A binder for this site on a Cytophagales nucleotidyltransferase had to cover exposed aromatic and aliphatic side chains while also accommodating the acidic and basic residues around them. Burying nonpolar surface is generally favorable, but burying a charge without a partner is costly. The candidate was a helical minibinder of 84 residues. Nothing was measured experimentally: all structures and binding effects were computational predictions.

Target sequence: MVQNKQEVFQLIQNHQPAIKQLGAERIGLFGSFVREEQKDGSDVDLVVEFTEGKKTYRNFMNLADYLEALLNRKVELVTWESLASFVKRNVQEEIEYVTFID

Starting binder sequence: MSEELRARAERQFQRLRERVARSGIAFVRDVLSMYGGDDAGPDERRVYEAYMAYLRAELARLEAGLPPGAYDTFEEALRAKDAQ

Here is the predicted structure of the unmutated complex.
Amino acid sequence: MVQNKQEVFQLIQNHQPAIKQLGAERIGLFGSFVREEQKDGSDVDLVVEFTEGKKTYRNFMNLADYLEALLNRKVELVTWESLASFVKRNVQEEIEYVTFID
Amino acid sequence: MSEELRARAERQFQRLRERVARSGIAFVRDVLSMYGGDDAGPDERRVYEAYMAYLRAELARLEAGLPPGAYDTFEEALRAKDAQ
């Protein structure tokens, strides 16, 4: 199971073909992992930005399951659209995106 | 519907319930706004439609100020969908 921000970034980057296949254009980390305040029980908080036309129920749910298996932790996967304005502002201030290479 | 698909649907349903409980109304609205995608066949379509019936029921509860908990099992969601 991932222990820190760097392990989260490395695993997501190293598996980018599968993640892109599930419709993701970008993945951003926020919450305790990005702030390096994570504990043994902490979820990994991620924002997904889908490629146009790929924001589907199947992609979203399969991506959430894939990321939980990959990171071996519970994942809180959200889209920008799902966040209330106050929360969105806070997430925007701390979010760090994984670099995808194509 | 095969026993294998039903068991898988129940596991995925419980994961969906957990996400509803953690993330609340914003998650429910977001998922309900998503495109339903391609169905692989009639059984998978029934599973998807049962999940959408569940999420619509949760939305109604959450909009009324009630806690989540519309259905406890995939079978309840499937029965609710079939009754529509």

Each variant was made from the best design so far, called the template, and compared with it. All swaps were in the binder.

## Variant 1: position 18

Glu18 to Arg reversed the charge of a helix 1 residue that had formed a salt bridge with the target's Lys74. The predicted effect was positive, and the variant became the template. Arg18 paired with target Glu68, although it also lay near the like-charged Lys74. Along the same helix, Gln12 gained a hydrogen bond to target Asp65, and Arg15 met target Ala64. Together these contacts probably outweighed the repulsion.

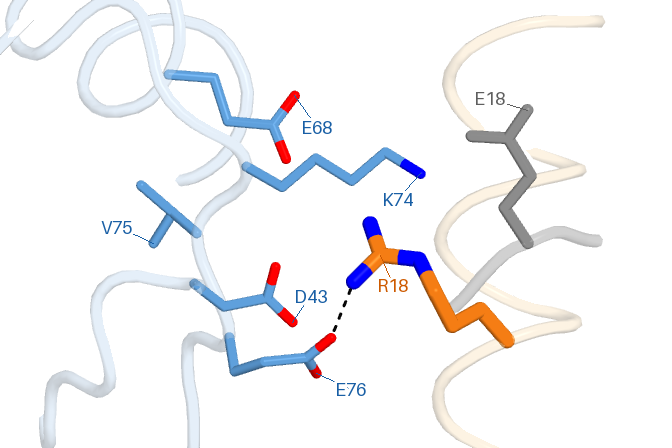
Glu18 to Arg, with the old side chain in gray, the new one in orange, and target residues including Glu68, Lys74 and Glu76 in blue. Dashes in these pictures mark polar contacts in a single prediction; the discussion ignores those that don't recur across predictions.

## Variant 2: position 37

Gly37, in the loop between helices 2 and 3, had no lasting contact with the target and was swapped to Pro. Predicted affinity was much higher, and the swap was kept. Pro37 rested against target Tyr57, binder Glu44 gained a salt bridge with target Arg58, and binder Gln12 hydrogen-bonded to the backbone of target Met61. Proline restricts backbone motion, so it may have steadied the loop as well as adding nonpolar surface.

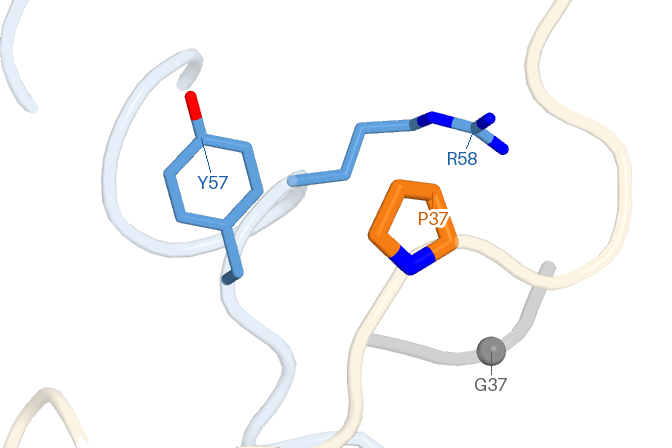
Gly37 to Pro, beside target Tyr57 and Arg58.

## Variant 3: position 15

Arg15 to His replaced a helix 1 residue that touched target Ala64 and formed salt bridges with Asp65 and Glu68. This swap was predicted to be very harmful, and the template stayed unchanged. His15 contacted target Ala64, Glu76 and Leu77 and hydrogen-bonded to the backbone of Val75, but the salt bridges were gone. A shorter, mostly neutral side chain apparently could not stand in for arginine at this acidic patch.

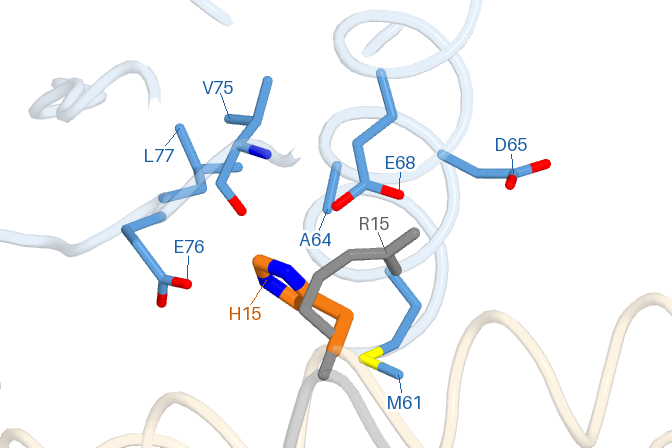
Arg15 to His, with target residues including Ala64, Asp65, Glu68 and Val75.

## Variant 4: positions 23 and 35

Ser23 to Phe, in helix 1, was combined with Tyr35 to Gly, in the loop. Ser23 had only grazed target Ser82, while Tyr35 lay against target Thr56 and shared a backbone hydrogen bond with Tyr57. The pair was predicted to be helpful, and both swaps entered the template.

Phe23 reached a nonpolar patch formed by target Val78, Leu83 and Val87, and Gly35 kept the backbone bond. Binder Arg19 shifted from target Glu76 and Val78 toward Phe60 and the Leu77 backbone, while binder Arg22 traded target Asp43 for Asp45. Covering the patch was a plausible source of the gain, but neither swap was tested alone.

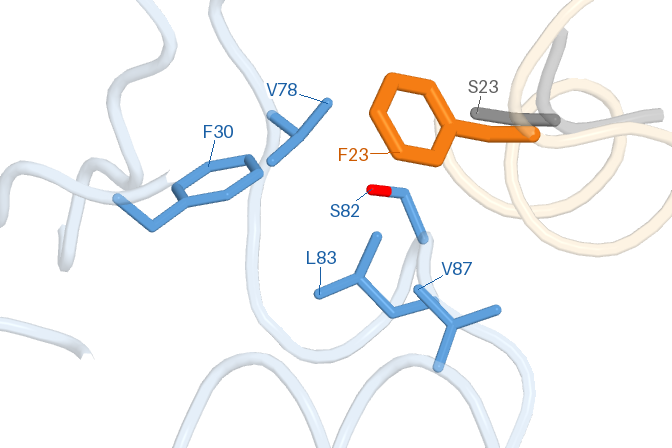
Ser23 to Phe, with target Phe30, Val78, Ser82, Leu83 and Val87.

## Variant 5: positions 27 and 47

Phe27 to Lys, in helix 2, came with Val47 to Ile, in helix 3. Phe27 had contacted target Phe60 and Ser82, with a backbone hydrogen bond to the latter, whereas Val47 scarcely reached target Tyr57. The predicted effect was strongly negative, and neither swap was kept.

Lys27 had the same neighbors but lost the backbone bond, and binder Phe23 slipped off target Val87. Ile47 remained peripheral. Placing a charge against the target's Phe60 ring seemed the likelier cause, though the two swaps were not separated.

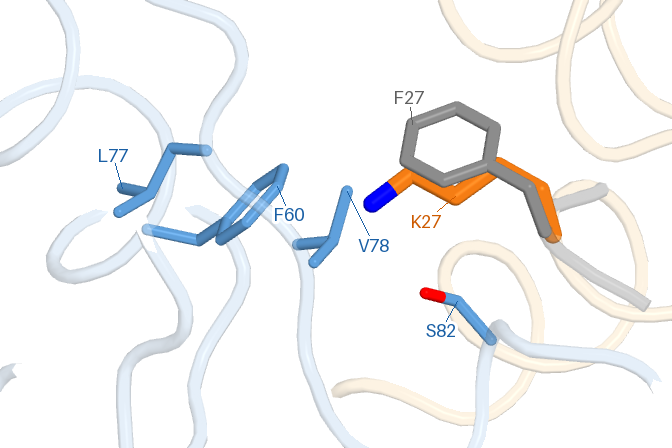
Phe27 to Lys, with target Phe60, Leu77, Val78 and Ser82.

## Variant 6: positions 14 and 53

Gln14 to Glu, in helix 1, and Ala53 to Glu, in helix 3, altered residues with no persistent target contact. Predicted affinity was about the same, so the template was retained. Neither glutamate engaged the target, which probably explained why the added charge mattered little.

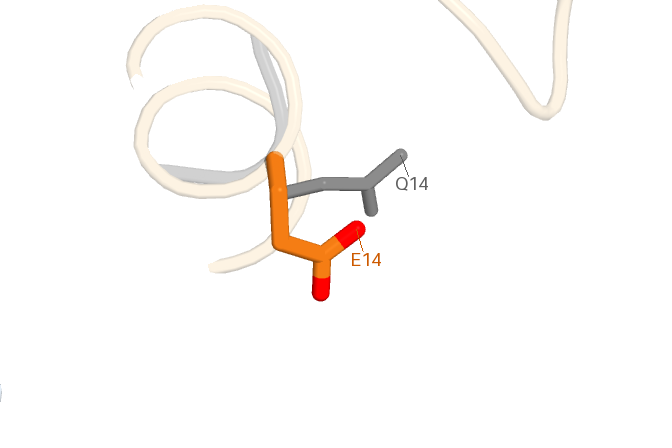
Gln14 to Glu, with no target residue close enough to be drawn.

## Variant 7: positions 19 and 51

Arg19 to Leu, in helix 1, was paired with Tyr51 to His, in helix 3. Arg19 had touched target Phe60 and Glu76 and hydrogen-bonded to the Leu77 backbone. Tyr51 had leaned on target Tyr57 and Met61. The combination gave higher predicted affinity and became the template.

Leu19 kept only the Glu76 contact, and His51 added a hydrogen bond to Tyr57 while staying against it. Binder Arg22 gained a salt bridge with target Glu76, and binder Phe23 and Val31 reached target Phe30 and Tyr57, respectively. Binder Gln12 and Ala26 gave up some contacts. The benefit could have come from either swap or from this wider resettling.

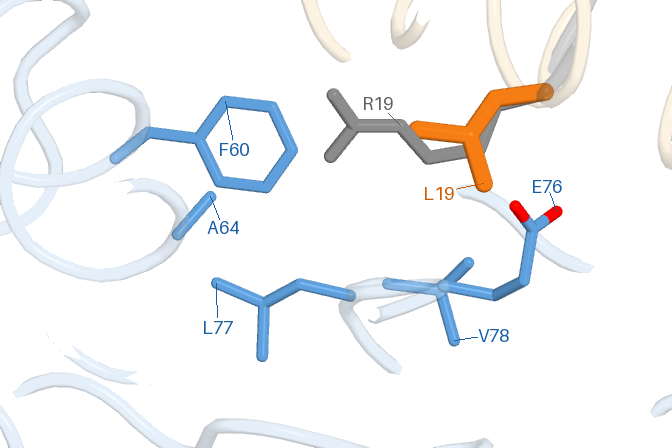
Arg19 to Leu, with target residues including Phe60, Glu76 and Leu77.

## Variant 8: position 22

Arg22 to Lys changed the helix 1 residue that formed salt bridges with target Asp45 and Glu76. The swap was predicted to be harmless, but it offered no gain and was not adopted. Lys22 preserved those bridges, although binder Arg18 lost its own to Glu76. Either long, positive side chain seemed adequate here.

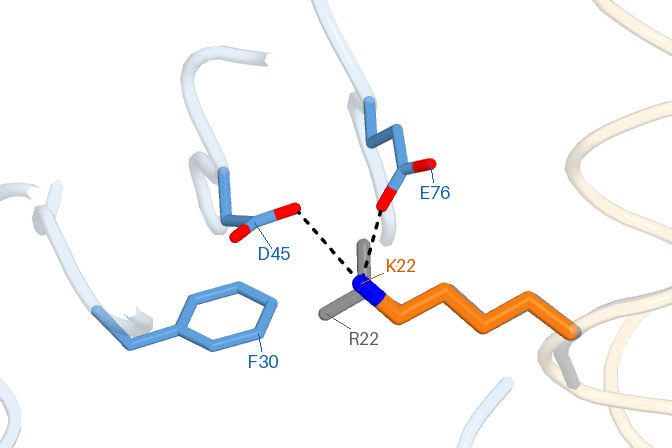
Arg22 to Lys, with target Phe30, Asp45 and Glu76.

## Variant 9: position 12

Gln12 to Glu put a charge on a helix 1 residue that touched target Met61 and hydrogen-bonded to Asp65. The predicted effect was neutral, leaving the template in place. Glu12 stayed on Met61 and paired with target Arg58, but sat near the negative Asp65. Binder Asp39 lost its bridge to Arg58, while binder Arg11 gained one to Asp65. The electrostatic gains and losses may have cancelled.

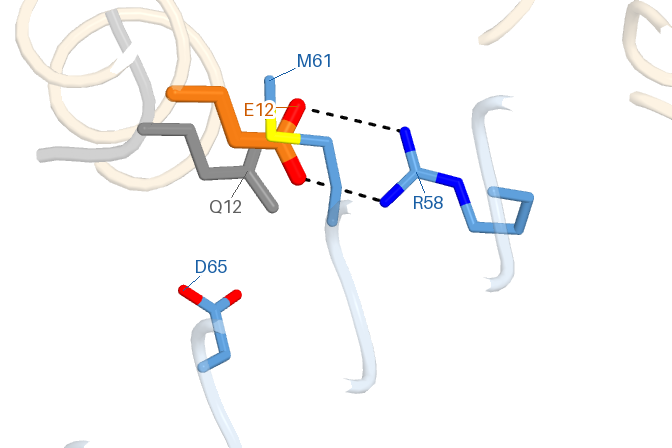
Gln12 to Glu, with target Arg58, Met61 and Asp65.

## Variant 10: positions 26 and 35

Ala26 to Asn, in helix 2, accompanied Gly35 to Ile, in the loop. Ala26 had touched target Leu83, and Gly35 had made the backbone bond to target Tyr57. Predicted affinity hardly moved, and both swaps were set aside. Asn26 added contact with target Ser82, and Ile35 with target Thr56. The backbone bond survived, suggesting that it did not depend on a particular side chain.

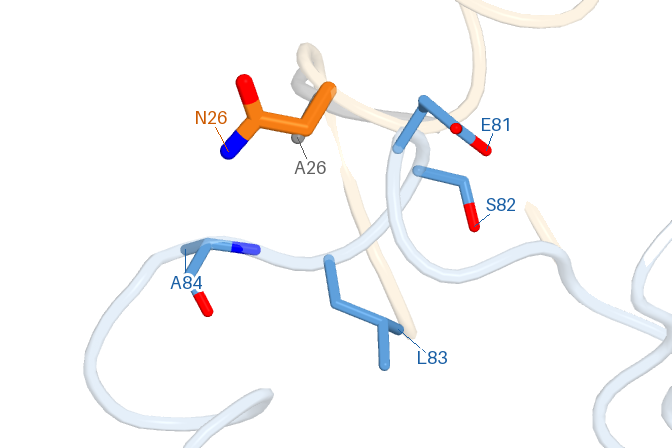
Ala26 to Asn, with target Glu81, Ser82, Leu83 and Ala84.

## Variant 11: position 19

Leu19 to Phe enlarged a helix 1 side chain that rested on target Glu76. With predicted affinity essentially unchanged, the template kept leucine. Phe19 spread across target Phe60, Val75, Glu76 and Leu77, but binder Phe23 lost touch with target Phe30 and Val87. One ring may have gained its contacts at the other's expense.

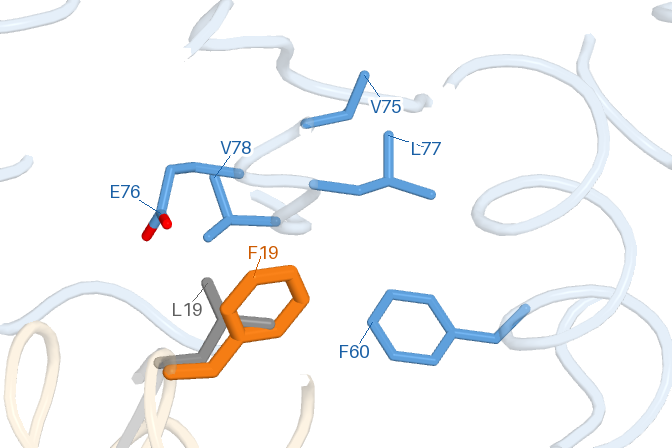
Leu19 to Phe, with target residues including Phe60, Val75, Glu76 and Leu77.

## Variant 12: positions 12 and 26

Gln12 to Val, in helix 1, was tried with Ala26 to Tyr, in helix 2. Gln12 had contacted target Met61 and hydrogen-bonded to Asp65, and Ala26 had met target Leu83. The pair had a neutral predicted effect and was not carried forward.

Val12 retained Met61 without the hydrogen bond, and Tyr26 extended to target Ser82 and Ala84. Binder Arg11 paired with Asp65, while binder Arg15, Leu16 and Phe23 each lost some packing. Contacts appeared to be redistributed without net benefit.

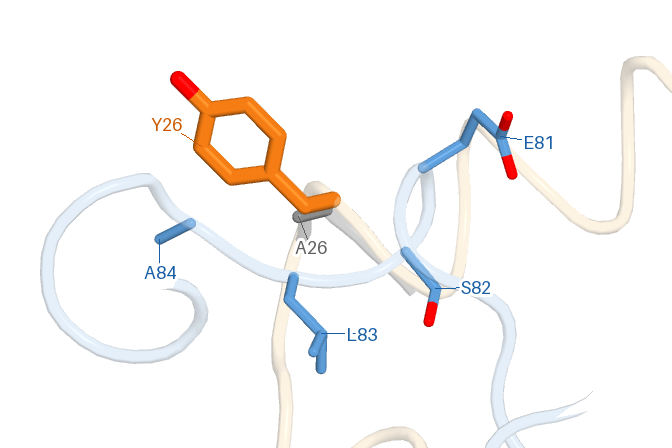
Ala26 to Tyr, with target Glu81, Ser82, Leu83 and Ala84.

## Variant 13: positions 23 and 35

Phe23 to Val, in helix 1, was combined with Gly35 to Gln, in the loop. Phe23 had covered target Phe30, Val78, Leu83 and Val87, and Gly35 had bonded to the backbone of target Tyr57. Together the swaps were predicted to be harmless, though they did not displace the template.

Val23 only skimmed the patch, while Gln35 kept the backbone bond and touched target Thr56. The contacts did not readily explain why so much lost packing cost so little. Gln35 may have compensated, or the ring may have mattered less than its contacts suggested.

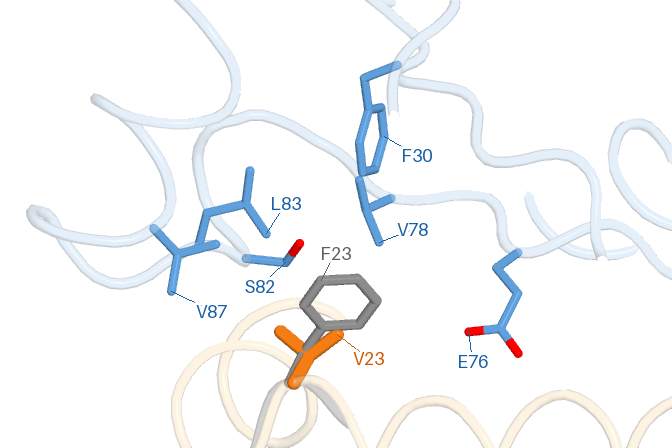
Phe23 to Val, with target residues including Phe30, Val78, Leu83 and Val87.

## Variant 14: position 16

Leu16, which lay against target Met61 from helix 1, was swapped to Phe. The predicted effect was negligible, and the template stood. Phe16 reached target Tyr57 as well as Met61, but binder Val31 and His51 lost their packing against Tyr57. The new ring probably just took over surface that was already covered.

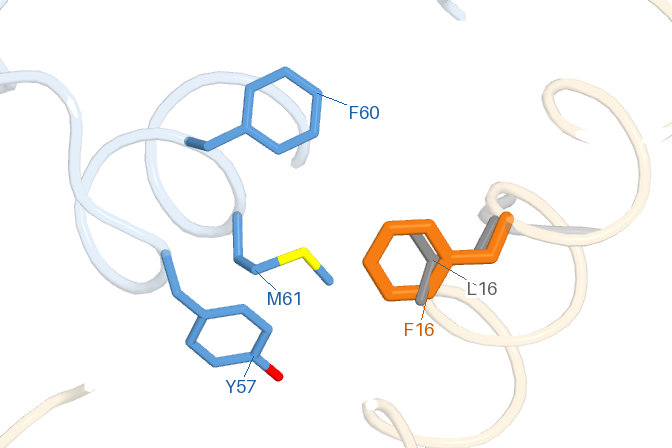
Leu16 to Phe, with target Tyr57, Phe60 and Met61.

## Variant 15: position 27

Phe27 to Met replaced the helix 2 residue that contacted target Phe60 and Ser82 and bonded to the Ser82 backbone. Predicted affinity stayed level, and phenylalanine was retained. Met27 touched target Val78 and Ser82 and preserved the backbone bond. Binder Val31 picked up Phe60, though binder Arg22, Phe23 and Ala26 lost contacts. Set beside the lysine variant, this suggested that nonpolar character mattered more here than an aromatic ring.

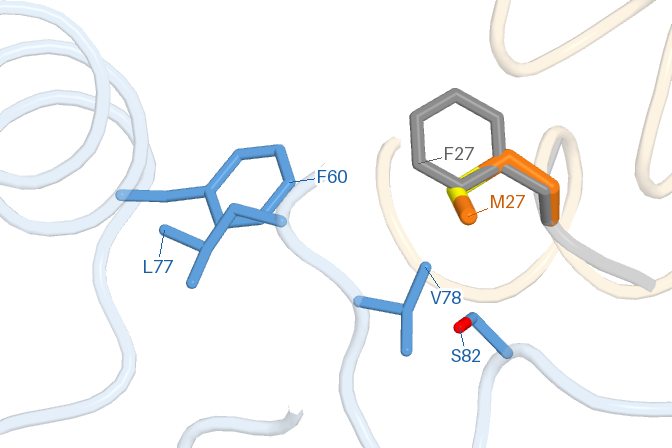
Phe27 to Met, with target Phe60, Leu77, Val78 and Ser82.

## Variant 16: position 34

Met34 to Phe altered a loop residue nestled among target Lys55, Thr56, Tyr57 and Phe60. It was predicted to be neither helpful nor harmful and was not kept. Phe34 had the same partners, with modest adjustments elsewhere, so the site seemed to accept either large nonpolar side chain.

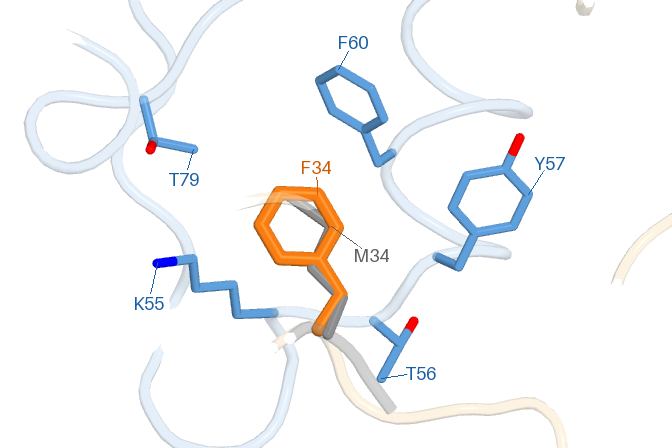
Met34 to Phe, with target residues including Lys55, Thr56, Tyr57 and Phe60.

## The best design and what the predictions favored

Variant 7 was the best design overall, with much higher predicted affinity than the start and a confidently modelled interface. It carried Glu18 to Arg, Arg19 to Leu, Ser23 to Phe, Tyr35 to Gly, Gly37 to Pro and Tyr51 to His.

Final binder sequence: MSEELRARAERQFQRLRRLVARFGIAFVRDVLSMGGPDDAGPDERRVYEAHMAYLRAELARLEAGLPPGAYDTFEEALRAKDAQ

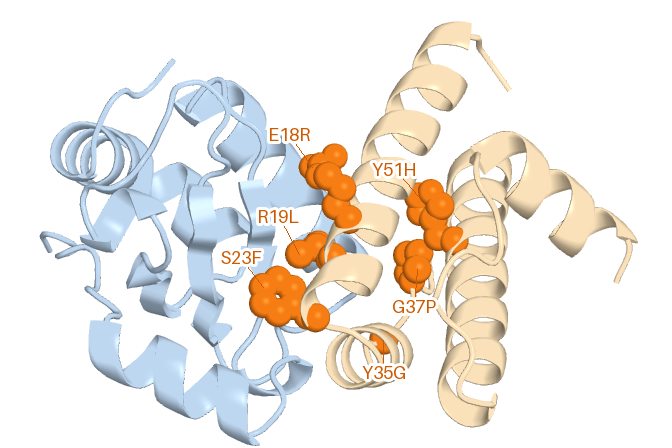
The whole final complex, with the target in pale blue, the binder in pale orange, and side chains that differ from the start as orange spheres.

The predictions favored long, positive side chains along binder helix 1, facing the target's Asp45, Asp65, Glu68 and Glu76. Arginine was preferred to histidine at position 15 and to glutamate at 18, while arginine or lysine served at 22.

They also favored enclosing target Tyr57. The binder did this with Val31, Tyr48, His51, Met52, a large nonpolar residue at 34 and a backbone hydrogen bond from 35, while its Asp39 and Glu44 paired with the adjacent target Arg58. Proline at binder position 37 gave the largest predicted gain. Its own contact with Tyr57 was not evident in the final interface, consistent with a role in shaping the loop.

Near target Phe60, binder position 27 was best kept nonpolar, as Phe or Met. Phe23 covered the target patch around Val78 and Leu83 but was not shown to be essential, and extra bulk at binder positions 16, 19 and 26 brought no predicted advantage. The changes to avoid were removing the salt bridges of binder Arg15 and, probably, placing a charge at position 27.